The target is VapC, a bacterial ribonuclease. The site is mostly helical, with a few adjoining loop residues, and mixes hydrophobic and charged side chains. The binder is a nanobody. All structures and effects on binding here are a prediction model's presumably reasonable guesses, not measurements.

Target sequence: MAFVLDCSVALAWVLPDEGNAYADGLLDRLVAEGAVVPPVWPLEVGNVLLTALRQRRIRQTELEPIIERLERLPIEIDIGATDHALAAVLVLAGQHGLTTYDASYLDLAQRRKLPLATLDKKLRAACLAAKVEVL

Starting nanobody: QVQLQESGGGLVQAGGSLRLSCAASGRTDDIHLMAWFRQTPGKEREFVAAINLSSGSLLYADSVKGRLTISRGNAKNTVSLQMNVLKPDDTAVYYCAALTYQGYGLGLYWGQGTQVTVSS

Backbone model:
Amino acid sequence: MAFVLDCSVALAWVLPDEGNAYADGLLDRLVAEGAVVPPVWPLEVGNVLLTALRQRRIRQTELEPIIERLERLPIEIDIGATDHALAAVLVLAGQHGLTTYDASYLDLAQRRKLPLATLDKKLRAACLAAKVEVL
Amino acid sequence: QVQLQESGGGLVQAGGSLRLSCAASGRTDDIHLMAWFRQTPGKEREFVAAINLSSGSLLYADSVKGRLTISRGNAKNTVSLQMNVLKPDDTAVYYCAALTYQGYGLGLYWGQGTQVTVSS
Repeated sequence: MAFVLDCSVALAWVLPDEGNAYADGLLDRLVAEGAVVPPVWPLEVGNVLLTALRQRRIRQTELEPIIERLERLPIEIDIGATDHALAAVLVLAGQHGLTTYDASYLDLAQRRKLPLATLDKKLRAACLAAKVEVL
Repeated sequence: QVQLQESGGGLVQAGGSLRLSCAASGRTDDIHLMAWFRQTPGKEREFVAAINLSSGSLLYADSVKGRLTISRGNAKNTVSLQMNVLKPDDTAVYYCAALTYQGYGLGLYWGQGTQVTVSS
């Protein structure tokens, strides 16, 4: 069974200063079961990588290899939900004090009945409140 | 780069057994996990089993529990898949995969596959 992968977890795998046991513990499951992400995921990842480059946490020469590693992982973008996402995502964002980006992960997990992996404390709390399994 | 070579595939009658082997070569220092997948024509690749080479932990797809067993091989960076009580539904190309992980250097590598055919 796949899981919803928050951007924060994926970045812990590829950024030099974000490694942690939680993210590492999900690697076996990622290979075995794959992950699903909302359509905003590539833009979120791109924004974080660009910020990391500007802050000199990574070098320009590391950017393309990082992107290639992420693209080879078994991560599926859930394109089937975009038509009605605004209303559902806005409701969840308001209910849980989330950004619309974070709420899109919670929305995906609810619709697909999948657990969610995240390092974000607000999103974890929202999962508990919404009775979404958080890994 | 990691290269993976599967062996041990072939034709077997239903109820029979096969043992598949996968050997990793190249830059194998940081292989974290080795796994078996399988694929039938027209379908997506399906997870079968994995072994975490650091912890020894095992994972199995529900469809194969009790019949297929992943283990370390005798040689370094090898794994085996013991396949018992084979069914025609187990007919597939079996692929070995390796996940490397060192610092932030994650990589996923695939073998060429070995055919397993189970006749009724």

Numbering is sequential along each chain, not an antibody scheme. The starting nanobody meets target Asp28 through CDR1 and CDR2, lays framework Phe37 and Phe47 on target Val31 and Ala32, and reaches target Trp13 with CDR3. Each trial makes swaps in the incumbent, the best design so far.

## Trial 1

Engineered into the starting design, p.His32Lys, p.Asn52Glu, p.Tyr104Trp and p.Leu108Met greatly loosen predicted binding. Binder His32 and Asn52 both hydrogen-bond to target Asp28, which a glutamate at 52 could repel. The variant has no reliable pose, so that remains an inference.

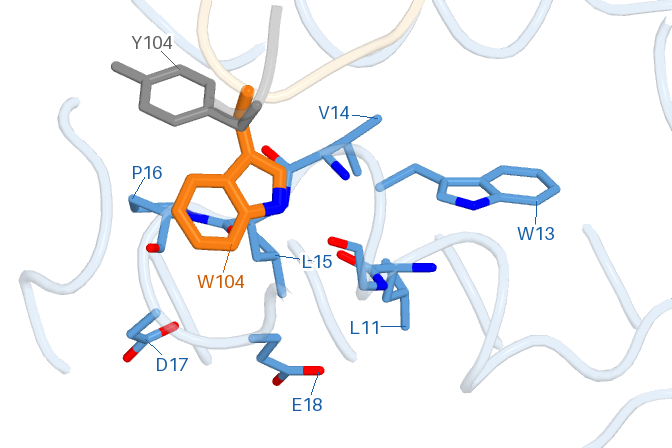
The p.Tyr104Trp swap, overlaid on the earlier pose, with the old side chain gray, the new one orange and target residues Leu11 to Glu18 blue. Dashes in these pictures mark polar contacts in a single prediction; the text follows the consensus of the predictions, so the two can differ.

## Trial 2

Predicted affinity for the p.Tyr104Asn, p.Leu108Trp variant drops sharply. Binder Tyr104 lies against target Val14 and Pro16 and hydrogen-bonds to Glu62, while binder Leu108 grazes target Arg72 and Pro74. Losing one ring or accommodating another might hurt, but the model cannot place this variant.

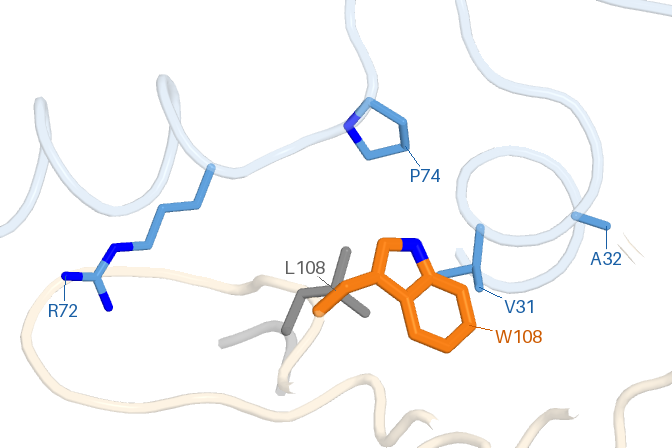
The p.Leu108Trp swap on the earlier pose, near target Val31, Arg72 and Pro74.

## Trial 3

It seems that p.Leu33Ala, p.Asn52Glu, p.Gly103Ala and p.Tyr104Gly together are very unfavorable to modelled binding. No convincing complex forms. Shortening binder Leu33 probably sacrifices packing against target Asp28 and Val31, and the glutamate again risks repelling Asp28.

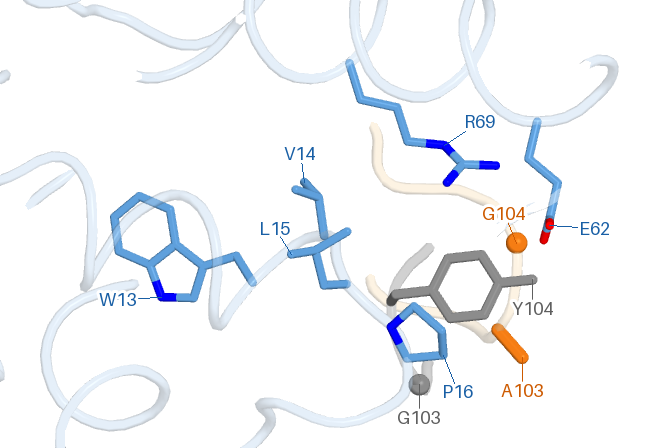
The p.Tyr104Gly and p.Gly103Ala swaps on the earlier pose, beside target Trp13 to Pro16.

## Trial 4

Per the model, binding after p.Leu33Asn and p.Gly105Tyr moves steeply downward. Asparagine puts a polar amide where leucine covers target Val31, and tyrosine adds bulk where glycine brushes target Arg69. Lost hydrophobic contact is a plausible cause, though the new pose is uncertain.

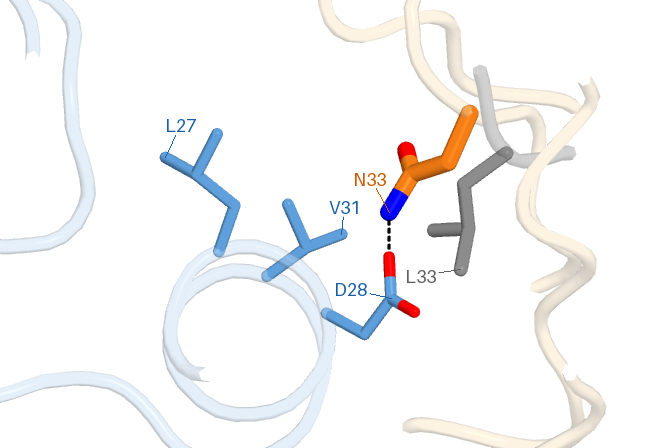
The p.Leu33Asn swap beside target Leu27, Asp28 and Val31.

## Trial 5

The computed interaction of the p.His32Arg, p.Ser57Arg variant gains greatly in strength over the incumbent. Where binder His32 offers a hydrogen bond to target Asp28, Arg32 forms a salt bridge with it, lies along target Leu27 and hydrogen-bonds to the backbone of target Asp24. A long, cationic side chain suits this acidic stretch of helix. Binder position 57 makes no lasting contact before or after, so Arg32 is the likelier contributor, although it is not tested alone. Both swaps are carried forward.

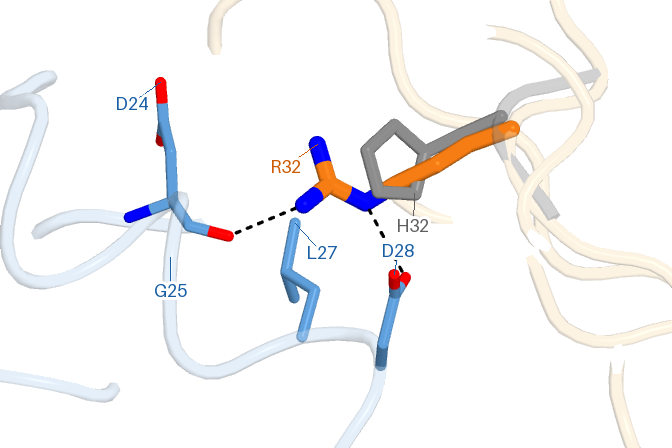
The p.His32Arg swap beside target Asp24, Leu27 and Asp28.

## Trial 6

Engineered into the incumbent, p.Arg32Lys and p.Leu59Gln roughly preserve predicted binding. Lysine keeps the contact with target Leu27 but loses arginine's salt bridge and hydrogen bond. Glutamine turns a glancing contact with target Asp28 into packing and a hydrogen bond to its backbone. Loss and gain may cancel, and the incumbent stays.

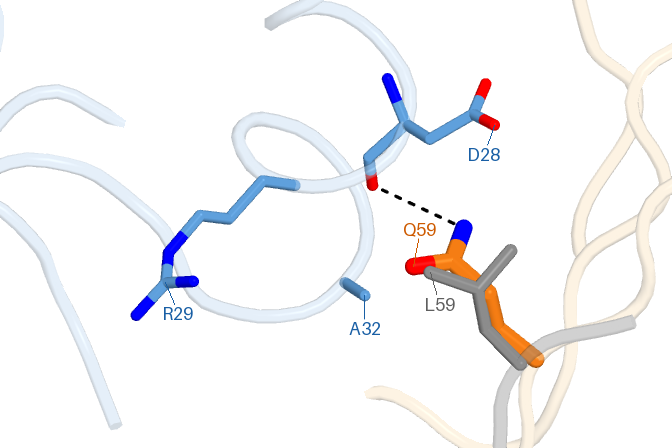
The p.Leu59Gln swap beside target Asp28, Arg29 and Ala32.

## Trial 7

Predicted affinity falls steeply with p.Arg32Val, p.Ala35Tyr, p.Asn52Arg and p.Tyr104Met. Valine cannot form the salt bridge to target Asp28, and tyrosine may crowd target Val31, which binder Ala35 just reaches. Without a dependable pose, neither explanation can be checked.

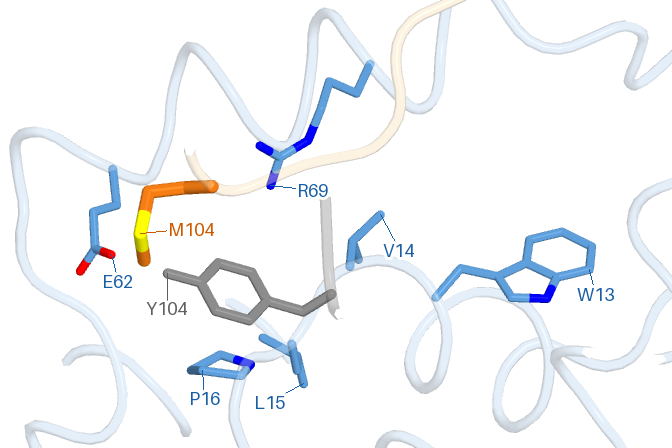
The p.Tyr104Met swap on the earlier pose, near target Val14, Leu15 and Pro16.

## Trial 8

Placed in the incumbent, p.Tyr104Val, p.Leu106Met, p.Leu108Ile and p.Tyr109Arg seem highly unfavorable to computed binding. Binder Tyr104 covers target Val14 to Pro16, and binder Leu106 sits among target Trp13, Leu27 and Leu73. Reshaping both could spoil the fit of CDR3, but the variant's placement is unresolved.

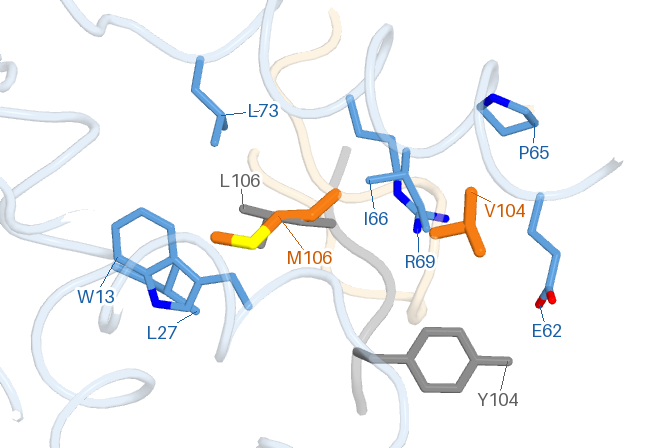
The p.Tyr104Val and p.Leu106Met swaps on the earlier pose, near target Trp13, Leu27, Arg69 and Leu73.

## Trial 9

Per the model, binding after p.Asn52Met, p.Tyr101Lys, p.Gly105Ser and p.Leu106Ile moves far downward. Methionine gives up asparagine's hydrogen bond to target Asp28. Yet binder Lys101 trades a hydrogen bond to target Asp24 for a salt bridge, and binder Ile106 keeps leucine's partners while adding target Val14 and Arg69. The loss at position 52 may matter, but the contacts do not readily explain so large a fall.

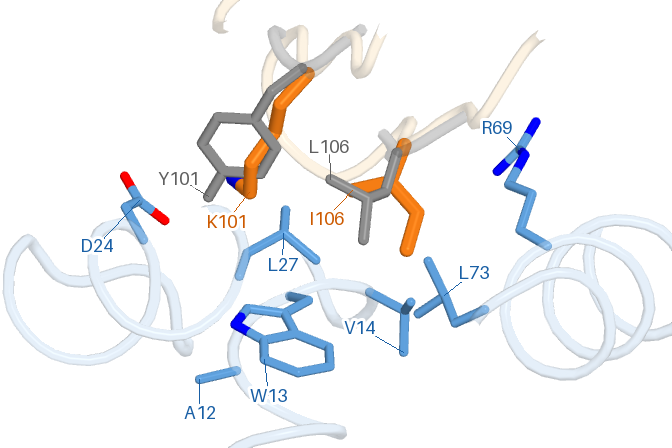
The p.Leu106Ile and p.Tyr101Lys swaps beside target Trp13, Asp24, Leu27 and Leu73.

## Trial 10

With p.Arg32Asn, p.Leu99Phe, p.Gly105Tyr and p.Leu106Phe, the modelled interaction loses much of its strength. No trustworthy pose emerges. Asparagine removes the charge facing target Asp28, and phenyl rings may be too bulky where the two binder leucines meet target Leu27.

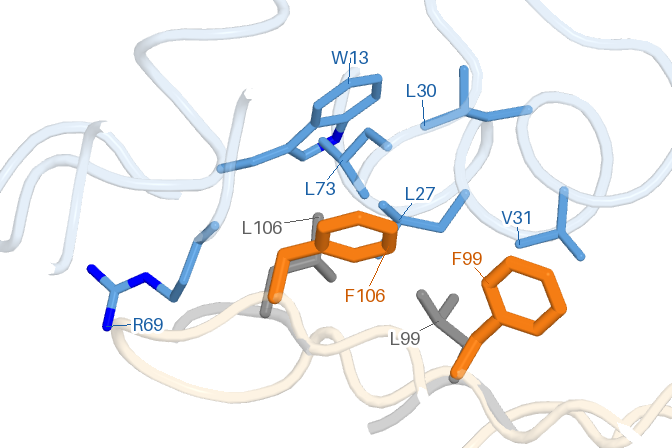
The p.Leu106Phe and p.Leu99Phe swaps on the earlier pose, near target Trp13, Leu27 and Val31.

## Trial 11

Introducing p.Tyr104Phe and p.Leu106Trp is expected to loosen binding severely. The first swap only removes a hydroxyl, whereas the second puts an indole in leucine's place among target Trp13, Leu27 and Leu73. Crowding is the natural suspicion, but the docking is unreliable and neither swap is isolated.

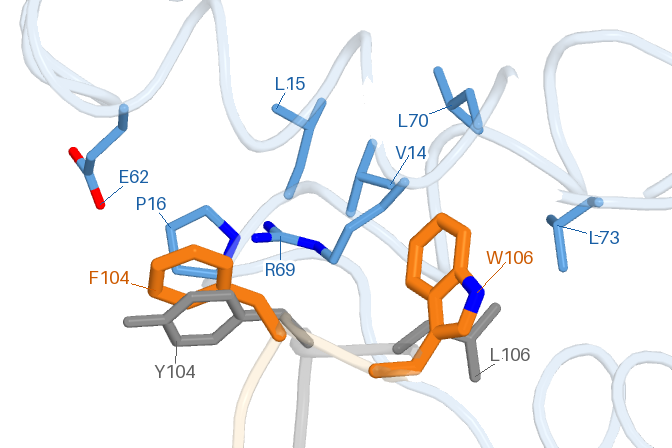
The p.Tyr104Phe and p.Leu106Trp swaps beside target Val14, Pro16, Arg69 and Leu73.

## Trial 12

Predicted affinity plunges with p.Arg32His, p.Leu33Arg, p.Tyr101Arg and p.Tyr104Gly. Histidine presumably forfeits the salt bridge to target Asp28, and binder Arg33 brings charge to hydrophobic target Val31. The model settles on no clear complex, so individual effects stay hidden.

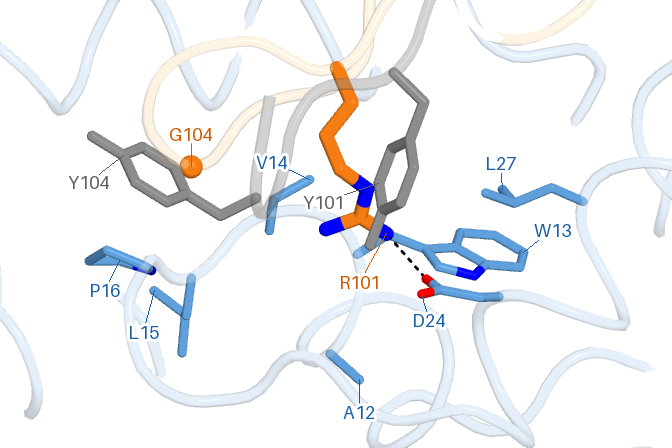
The p.Tyr104Gly and p.Tyr101Arg swaps beside target Trp13, Pro16, Asp24 and Leu27.

## Trial 13

It seems that p.Tyr101Arg, p.Gly105Tyr, p.Leu106Ile and p.Gly107Asp together are favorable to predicted binding. Binder Arg101 replaces tyrosine's hydrogen bond to target Asp24 with a salt bridge. Where the glycines offer little contact, binder Tyr105 and Asp107 both rest against target Arg69, and Asp107 forms a salt bridge with target Arg72. Isoleucine keeps the packing against target Trp13, Leu27 and Leu73. Better charge matching on either side of that hydrophobic patch is a reasonable reading, though the credit belongs to the set. All four swaps are carried forward.

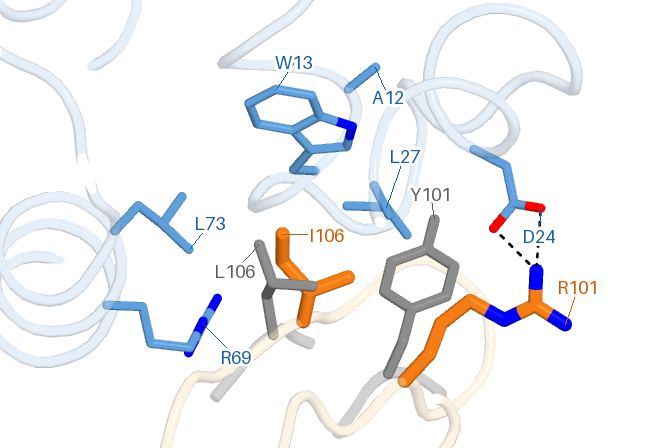
The p.Leu106Ile and p.Tyr101Arg swaps beside target Trp13, Asp24, Leu27 and Leu73.

## Trial 14

Per the model, binding after p.Ile106Pro and p.Leu108Gly moves sharply downward. Proline constrains the backbone where isoleucine fills the hydrophobic patch, and glycine removes a side chain that skims target Val31 and Arg72 to Pro74. The loop may lose its shape, though there is no credible pose to inspect.

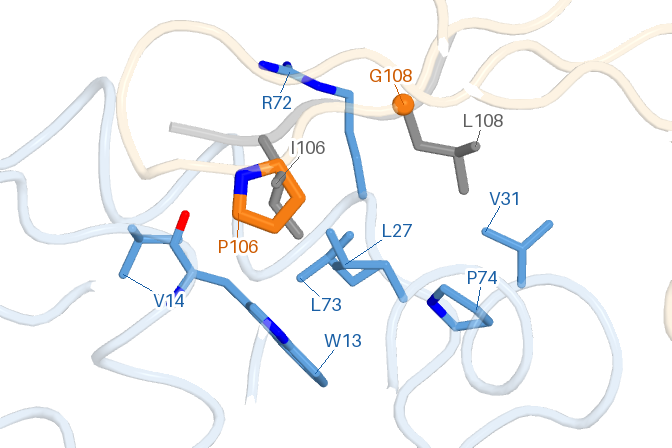
The p.Ile106Pro and p.Leu108Gly swaps on the earlier pose, near target Trp13, Leu27, Leu73 and Pro74.

## Trial 15

The predicted interaction of the p.Gly103Pro, p.Tyr104Gly variant gains strength over the incumbent. By now binder Tyr104 packs only against target Gly19, and its replacement lightly touches target Trp13 to Pro16 and Arg69. Binder position 103 has no persistent contact either way.

The gains appear elsewhere: binder Arg101 hydrogen-bonds to the backbone of target Ala12 and Trp13, and binder Asn52 packs against target Asp28, although binder Arg32 loses a salt bridge it had acquired with target Asp24. The Pro-Gly pair may favor a turn that seats the loop better. Gly104 also appears in two rejected variants, so its value probably depends on its neighbors. Both swaps are kept.

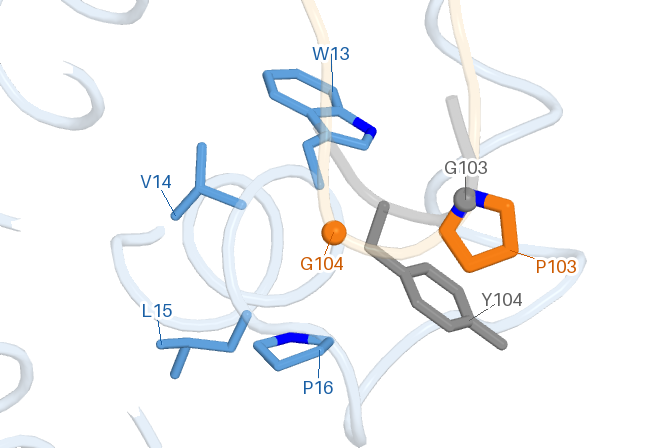
The p.Tyr104Gly and p.Gly103Pro swaps, with the old binder laid onto the new pose, beside target Trp13 to Pro16.

## Trial 16

Engineered into the incumbent, p.Leu99Phe and p.Asp107Glu greatly loosen computed binding. Phenylalanine still meets target Leu27 and Val31. Glutamate forms salt bridges with target Arg69 and Arg72 but lacks aspartate's packing against Arg69. Binder Arg101 loses its hydrogen bond to target Ala12, while binder Arg32 regains its bridge to target Asp24. The larger side chains may displace the loop, but the contacts alone do not account for the size of the drop.

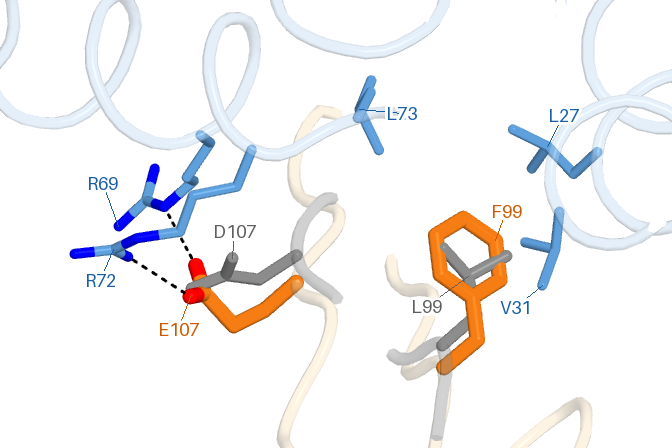
The p.Leu99Phe and p.Asp107Glu swaps beside target Leu27, Val31, Arg69 and Arg72.

## What the target favors

The best design comes from trial 15 and carries p.His32Arg, p.Ser57Arg, p.Tyr101Arg, p.Gly103Pro, p.Tyr104Gly, p.Gly105Tyr, p.Leu106Ile and p.Gly107Asp. Its interface is confidently modelled, and it is predicted to bind far better than the start.

Final nanobody: QVQLQESGGGLVQAGGSLRLSCAASGRTDDIRLMAWFRQTPGKEREFVAAINLSSGRLLYADSVKGRLTISRGNAKNTVSLQMNVLKPDDTAVYYCAALTRQPGYIDLYWGQGTQVTVSS

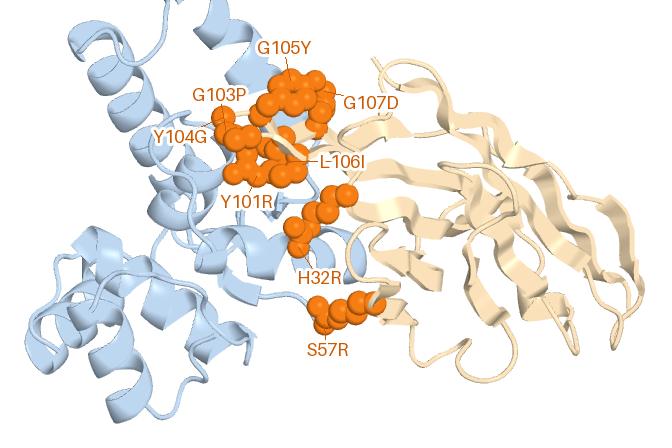
The final complex, with the target pale blue, the binder pale orange and side chains that differ from the start as orange spheres.

The predictions favor a hydrophobic center flanked by matched charges. Medium aliphatic side chains at binder positions 33, 99 and 106 cover target Trp13, Leu27, Val31 and Leu73, with framework Phe37 and Phe47 alongside. Binder arginines at 32 and 101 pair with target Asp28 and Asp24 and reach the target backbone, while binder Asn52 gives Asp28 a neutral hydrogen-bonding partner. On the basic side, binder Tyr105 and Asp107 engage target Arg69 and Arg72, and in that setting Pro103-Gly104 is preferred.

The predictions disfavor variants with aromatic rings at binder positions 99 or 106, proline at 106, small or polar residues at 33, or replacements for Asn52. Every swap is tested alongside others, so these are tendencies rather than single-residue rules.